A minibinder against a DUF2007 domain

The surface this binder covers is a mostly helical patch on a DUF2007 domain-containing protein from Pseudomonadota. Small and medium hydrophobic side chains fill its middle, a pair of acidic residues lies at either end, and a loop histidine sits to one side. Everything said here about structures and binding rests on computational prediction rather than measurement.

Target sequence: MQIAYRARDITEAHIIAGLLRANHIEAHVGGHYLQGALGEIGAAGFTNVHVADEDWVLARALIEDYEANRLEQS

Starting binder, 90 residues: SSEAERVARRAREFLRGGAIVDAARILVELGAKVARRHGSRTIRDLYQTLNRLRRKAERKLKEGRDAEETLARVRRSAKVLIEKILAAEQ

Backbone model:
Amino acid sequence: MQIAYRARDITEAHIIAGLLRANHIEAHVGGHYLQGALGEIGAAGFTNVHVADEDWVLARALIEDYEANRLEQS
Amino acid sequence: SSEAERVARRAREFLRGGAIVDAARILVELGAKVARRHGSRTIRDLYQTLNRLRRKAERKLKEGRDAEETLARVRRSAKVLIEKILAAEQ
């Protein structure tokens, strides 16, 4: 599994996962972990979208279109 | 370009007819040309991945192994590569 997209928030992560799933790519929304000052490990949020290694290039190509459209909406 | 439109149409015909390997072969050749013409890393990565998946699918078929999942990936990659090529050549 590889990270295909690091979303800004959980809503964006699910938008990306939905895009990939609509194109028949298995996608998993997960968190990243932050190490605290006391050595604890915890997820900061569930904002990363993961795909199989074999799907990463195709996923990035599809996500590129979303990224371009997002900039137009800014 | 009229070359990209003709090859894309042929590739789509192959895909409709289930000739997934044939579609991939012509798209890899076209993708290489288009990637060089426009300096597109995305198209380069796509056609290289498509070619790797095509070879894997053919190997499985020759070995009598189940290639269904690999062929599905070839089909999905081919469709997106067509779209990217046509957009670049627009």
């Amino acid at each position: 599994m590889q990270i295909a997209y690091r979303a800004r928030d959980i809503t964006e992560a699910h938008i990306i996962a939905g895009l990939l799933r609509a194109n028949h790519i298995e996608a998993h929304v997960g968190g990243h972990y932050l190490q605290g000052a006391l050595g604890e490990i915890g997820a900061a949020g569930f904002t990363n979208v993961h795909v199989a290694d074999e799907d990463w290039v195709l996923a990035r190509a599809l996500i590129e279109d979303y990224e371009a459209n997002r900039l137009e909406q800014s | 370009s009229s070359e990209a439109e003709r090859v894309a149409r042929r590739a789509r015909e192959f895909l409709r007819g289930g000739a997934i390997v044939d579609a991939a072969r012509i798209l890899v050749e076209l993708g290489a040309k288009v990637a060089r013409r426009h300096g597109s890393r995305t198209i380069r990565d796509l056609y290289q991945t498509l070619n790797r998946l095509r070879r894997k699918a053919e190997r499985k078929l020759k070995e009598g192994r189940d290639a269904e999942e690999t062929l599905a990936r070839v089909r999905r990659s081919a469709k997106v590569l067509i779209e990217k090529i046509l957009a670049a050549e627009q």

The binder uses its third and fourth helices. Its L46, T49 and V80 cover the target's V57, L58, A61 and L62. Binder K56 and R73 meet the acidic pair E54 and D55, T42 and K84 meet the E64 and D65 end, and R76 reaches the target's H24. Each design is compared with the incumbent, the best so far, and mutation positions always refer to the binder.

We begin with R to Y at position 73, in helix 4, where the arginine packs on target E54 and forms salt bridges with E54 and D55. The computed result is much weaker binding. The tyrosine hydrogen-bonds to D55 and the E54 backbone and packs on D55 and L58, but the salt bridges are gone, as is binder T49's contact with V57. Neutral hydrogen bonds seem a poor substitute for a positive charge beside these carboxylates.

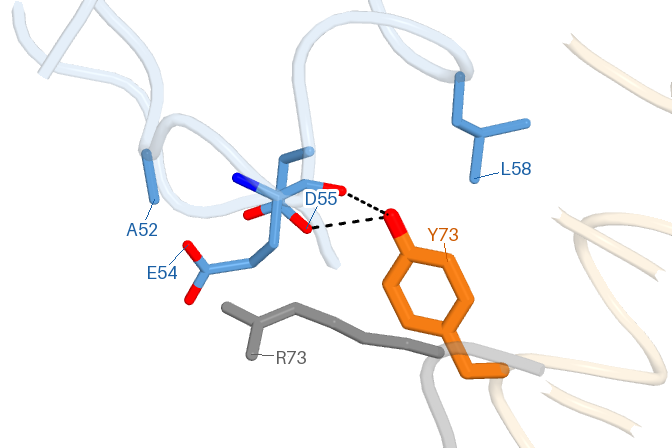
R to Y at position 73 near target E54, D55 and L58, with the old side chain in gray, the new one in orange and target residues in blue. Dashes in these pictures mark polar contacts in a single prediction; a bond that most other predictions lack is treated as absent in the text.

Next is R to K at position 76, also in helix 4. The arginine lies against target H24 and hydrogen-bonds to its backbone. This design is predicted to underperform the incumbent badly, and it has no reliable docked position. Lysine keeps the charge, so what matters is probably arginine's reach and its flat, hydrogen-bonding guanidinium group.

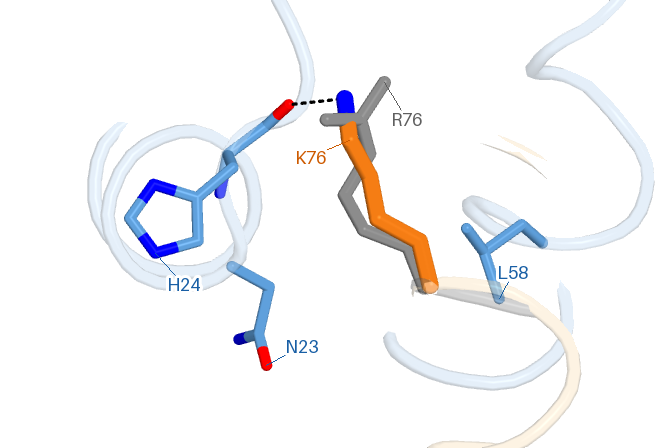
R to K at position 76, with target N23, H24 and L58.

Further along that helix, V to L at position 80 changes the residue resting on target L58 and L62. The outcome for predicted binding is a steep decline, with no convincing placement on the target. Leucine is also hydrophobic, so I suspect its greater length crowds a space that valine already fills.

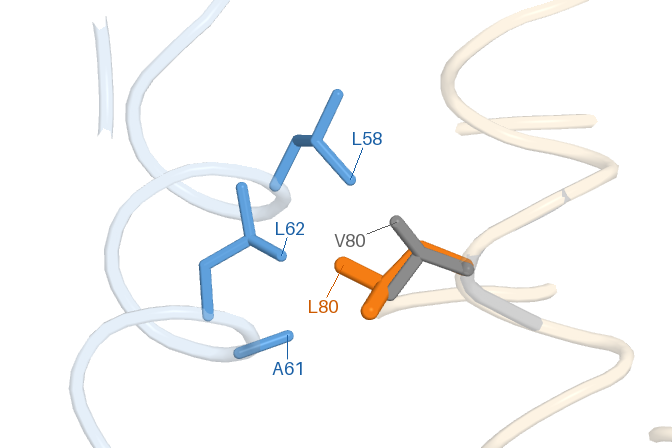
V to L at position 80, overlaid on the earlier pose, with target L58, A61 and L62.

K to Y at position 84 replaces a lysine that packs on target A61, hydrogen-bonds to its backbone and pairs with E64 and D65. Modelled binding deteriorates sharply, and the arrangement of the complex becomes uncertain. A rigid, neutral ring is presumably ill suited to an acidic edge that a flexible cation can reach across.

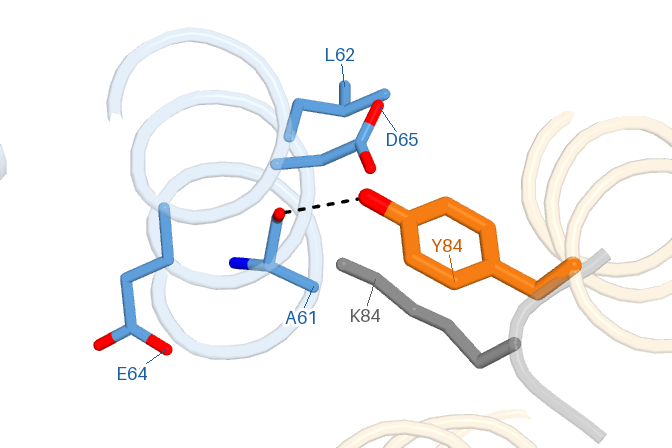
K to Y at position 84, with target A61, L62, E64 and D65.

S to T at position 77 adds a methyl group to a helix 4 residue that only grazes target L58. I'd call this a winner for predicted binding, and it becomes the incumbent. The threonine still only grazes L58, so its own contacts don't explain the gain. In this model, binder L46 also packs on V57, and R73 on D55.

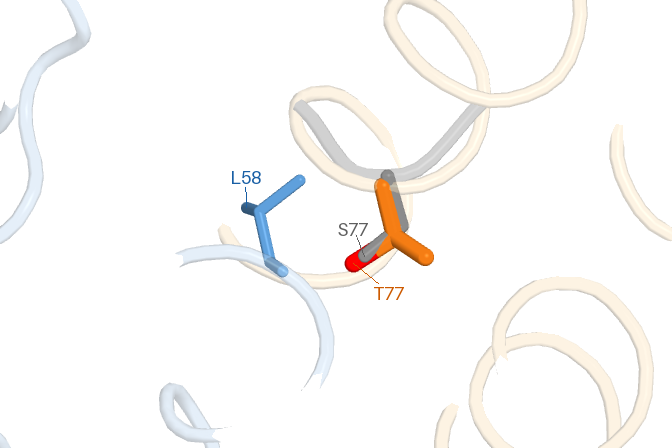
S to T at position 77, beside target L58.

F to L at position 14 falls in helix 1, at a residue with no consistent target contact. Computed binding is essentially unaltered, and the incumbent stays. The leucine is likewise away from the interface, which probably explains the tolerance.

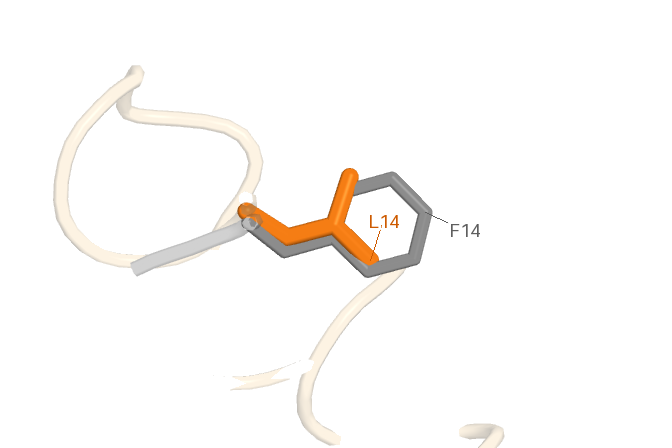
F to L at position 14, with no target residue close enough to draw.

In helix 3, L to H at position 46 replaces the leucine that covers target V57, L58 and A61. The design is predicted to fall far short of the incumbent, and no trustworthy complex emerges. A polar imidazole is likely a poor partner for these aliphatic side chains.

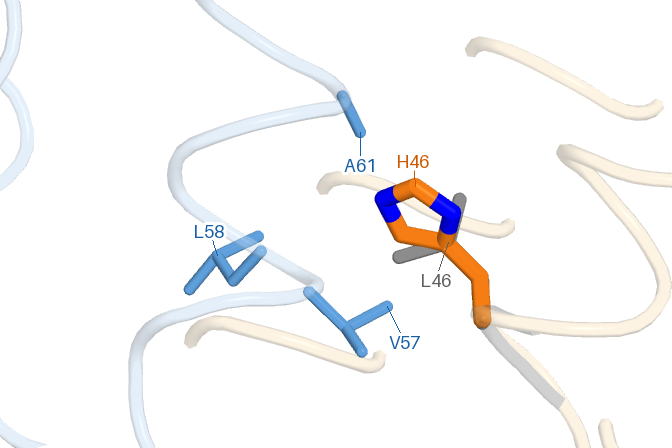
L to H at position 46, overlaid on the earlier pose, with target V57, L58 and A61.

The next design combines D to E at position 45, R to Q at position 73 and R to V at position 76. Binder D45 only brushes target V57, while the arginines hold E54, D55 and H24. The predicted outcome is a large decline, with no well-defined binding mode. Losing the arginines is the likely cause, since each has proved sensitive alone, but the mutations can't be separated here.

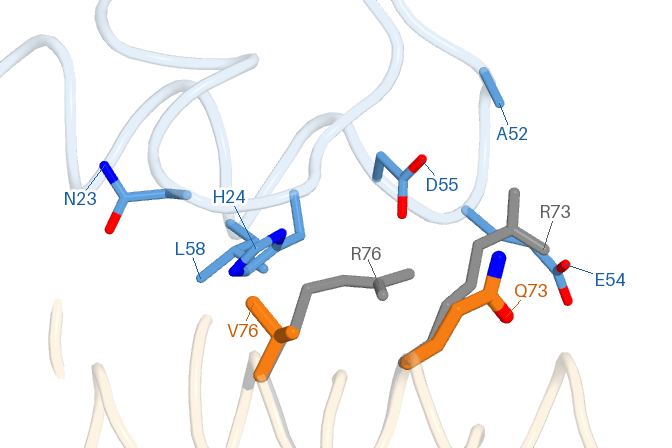
R to Q at position 73 and R to V at position 76, overlaid on the earlier pose, with target H24, E54 and D55.

Another set is L to G at position 53, R to D at position 73 and V to R at position 80. Binder L53 lightly touches target E54, R73 pairs with E54 and D55, and V80 sits on L58 and L62. Modelled binding worsens greatly, and the docking is unreliable. Any of these could contribute: glycine tends to destabilize helices, aspartate would face like charges, and arginine brings bulk and charge to a hydrophobic spot.

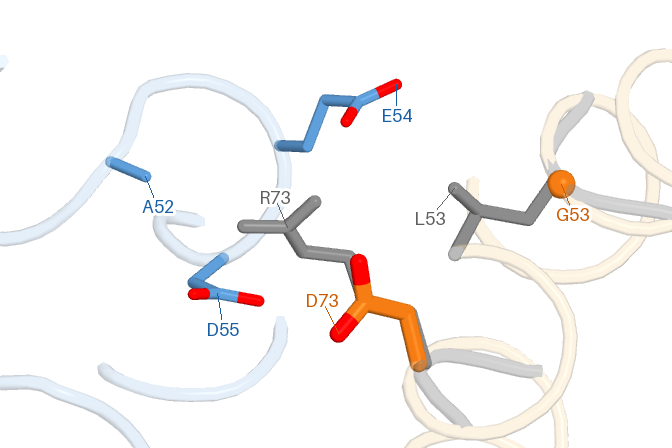
R to D at position 73 and L to G at position 53, overlaid on the earlier pose, with target A52, E54 and D55.

Y to A at position 47 removes a helix 3 ring that makes no lasting contact with the target. I'd call it neutral for predicted binding, and it is not kept. The alanine makes no lasting contact either, so even on an interface helix a large side chain can apparently be spared.

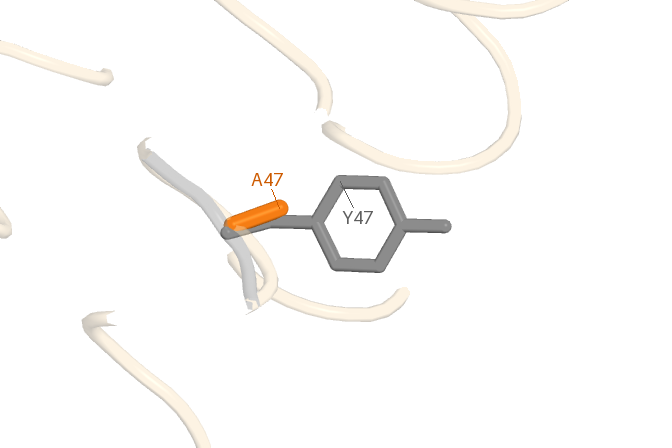
Y to A at position 47, with no target residue near enough to show.

Now take K to N at position 56, R to N at position 73 and R to L at position 76. The original residues provide the salt bridges to target E54 and D55 and the contact with H24. Computed binding is far weaker, and the binder finds no dependable position. Stripping so much positive charge from beside an acidic patch is a plausible cause, though no single mutation can be blamed.

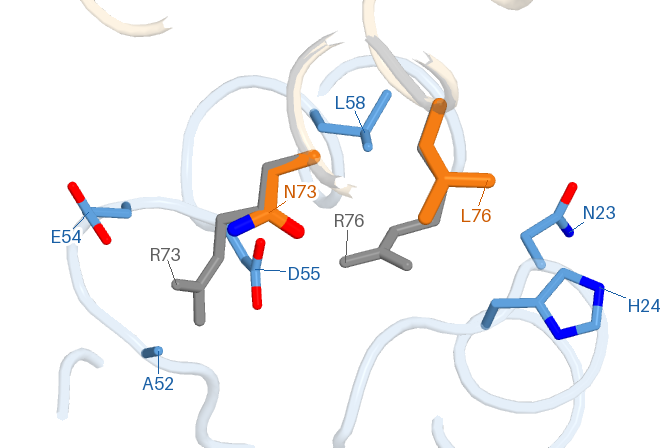
R to L at position 76 and R to N at position 73, overlaid on the earlier pose, with target H24, E54 and D55.

R to D at position 76 changes only the arginine that lies on target H24 and bonds to its backbone. It is predicted to trail the incumbent by a wide margin, without a credible docked structure. Aspartate is short and oppositely charged, but since lysine also fared badly, the shared problem is probably the missing guanidinium.

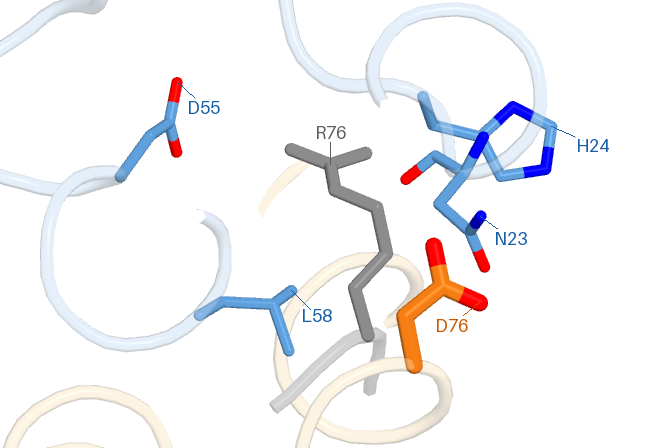
R to D at position 76, with target N23, H24, D55 and L58.

K to A at position 56 trims the helix 3 lysine that forms a salt bridge with target E54. The predicted outcome is a decline, clear but not drastic. Alanine makes no stable contact, and binder R73 also loses its bridge to E54 and its packing on D55. The lysine may help hold E54 where the arginine can engage it.

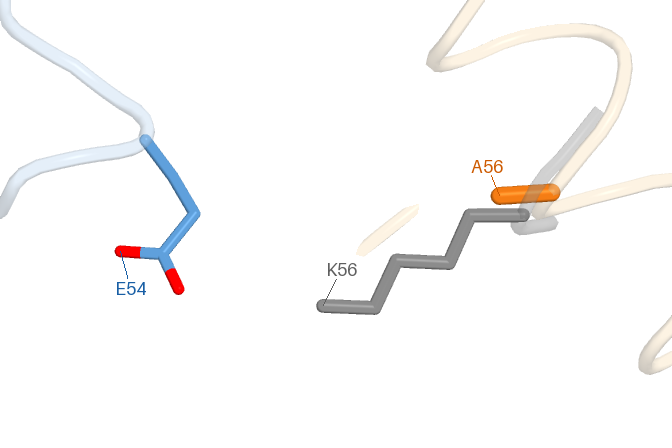
K to A at position 56, beside target E54.

Then come T to F at position 42, T to V at position 49 and R to I at position 73. Binder T42 packs on target A61 and hydrogen-bonds to E64, T49 rests on V57, and R73 engages E54 and D55. Modelled binding deteriorates severely, leaving the placement in doubt. These hydrophobic replacements cannot make the original polar interactions, but losing R73 might be enough by itself, so we learn little about either threonine.

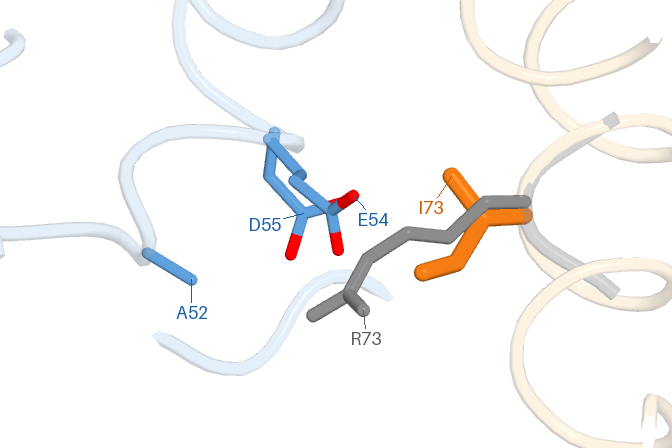
R to I at position 73, overlaid on the earlier pose, with target A52, E54 and D55.

The following design has L to D at position 53, K to Q at position 56 and V to M at position 80. Binder L53 skims target E54, K56 pairs with it, and V80 contacts L58 and L62. I'd call this a heavy loser for predicted binding, and it yields no convincing complex. The charge near E54 turns unfavorable, and methionine, like leucine and arginine, may be too long at position 80. Their separate effects are unresolved.

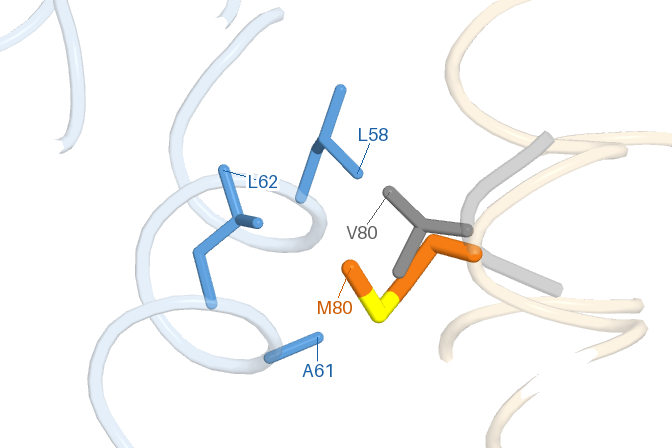
V to M at position 80, with target L58, A61 and L62.

R to F at position 73 puts a plain aromatic ring in place of the arginine bridging target E54 and D55. Computed binding is much weaker, with no reliable docking. Phenylalanine lacks even tyrosine's hydroxyl, and every replacement tried here has lacked the positive charge that these acids appear to need.

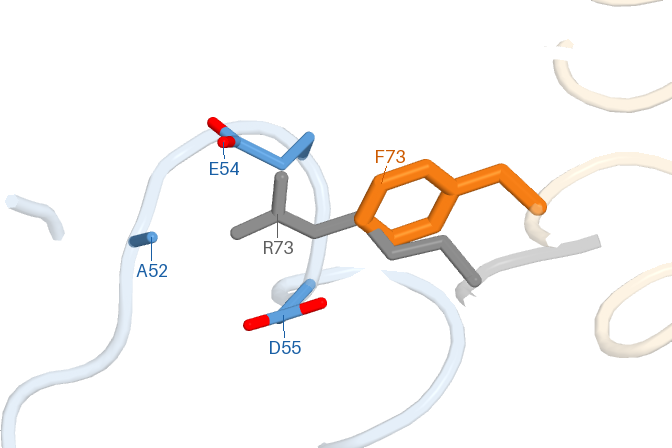
R to F at position 73, with target A52, E54 and D55.

Consider T to Q at position 49, R to K at position 54 and E to R at position 68. Binder T49 packs on target V57, while binder R54 in helix 3 and E68 in helix 4 have no persistent target contact. The set is predicted to outperform the incumbent and takes its place. Q49 keeps the V57 packing and adds a hydrogen bond to the backbone of target E54, and binder L53 and K56 now pack on E54. Binder K54 and R68 remain out of contact. Glutamine's longer polar reach is an attractive explanation, but the added positive charge at position 68 could also help, and neither is tested alone.

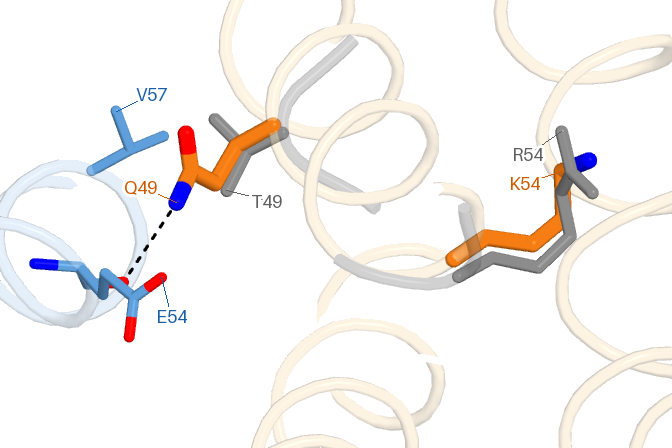
T to Q at position 49 and R to K at position 54, with target E54 and V57.

On this new background, Y to A at position 47 again removes a ring with no regular target contact. The predicted outcome is no appreciable change, and the tyrosine stays. As before, alanine does not engage the target, consistent with this position lying outside the interface.

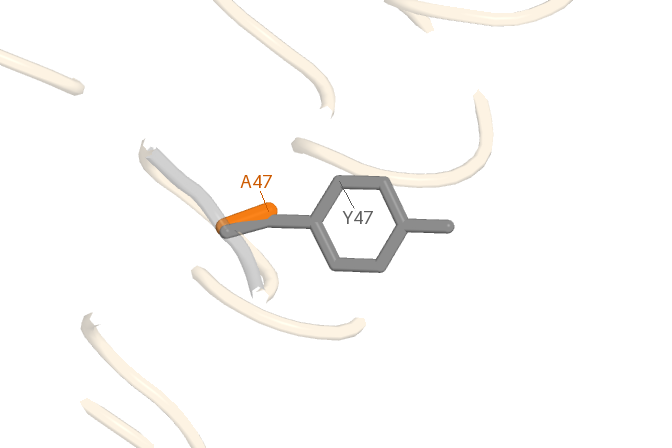
Y to A at position 47, with no target residue within drawing range.

The best design overall carries S to T at position 77, T to Q at position 49, R to K at position 54 and E to R at position 68. It is predicted to bind far better than the start, with a confidently modelled interface.

Final sequence: SSEAERVARRAREFLRGGAIVDAARILVELGAKVARRHGSRTIRDLYQQLNRLKRKAERKLKEGRDARETLARVRRTAKVLIEKILAAEQ

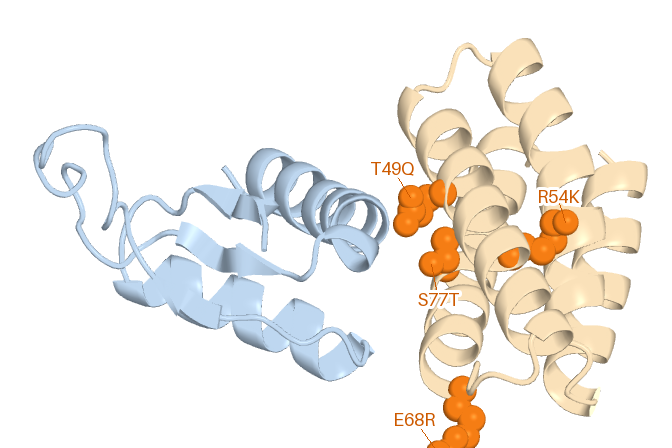
The final complex, with the target in pale blue, the binder in pale orange and side chains that differ from the start as orange spheres.

For this target, the predictions favor a closely fitted hydrophobic center flanked by positive charge. In the center, they favor binder L46 over target V57, L58 and A61, and a compact V80 against L58 and L62. At the acidic ends, they favor K56 and R73 facing E54 and D55, and K84 reaching D65 and the A61 backbone. Position 76 seems to need arginine specifically, against target H24.

Around these, the favored design has T42 hydrogen-bonding to target E64, L53 packing on E54, and Q49 spanning V57 and the E54 backbone, though none of these is tested alone. Threonine is preferred to serine at position 77, while positions 14 and 47 tolerate the smaller residues tried. The predictions argue against neutralizing or reversing the interface's positive charges, putting a polar ring at position 46, or lengthening the side chain at position 80.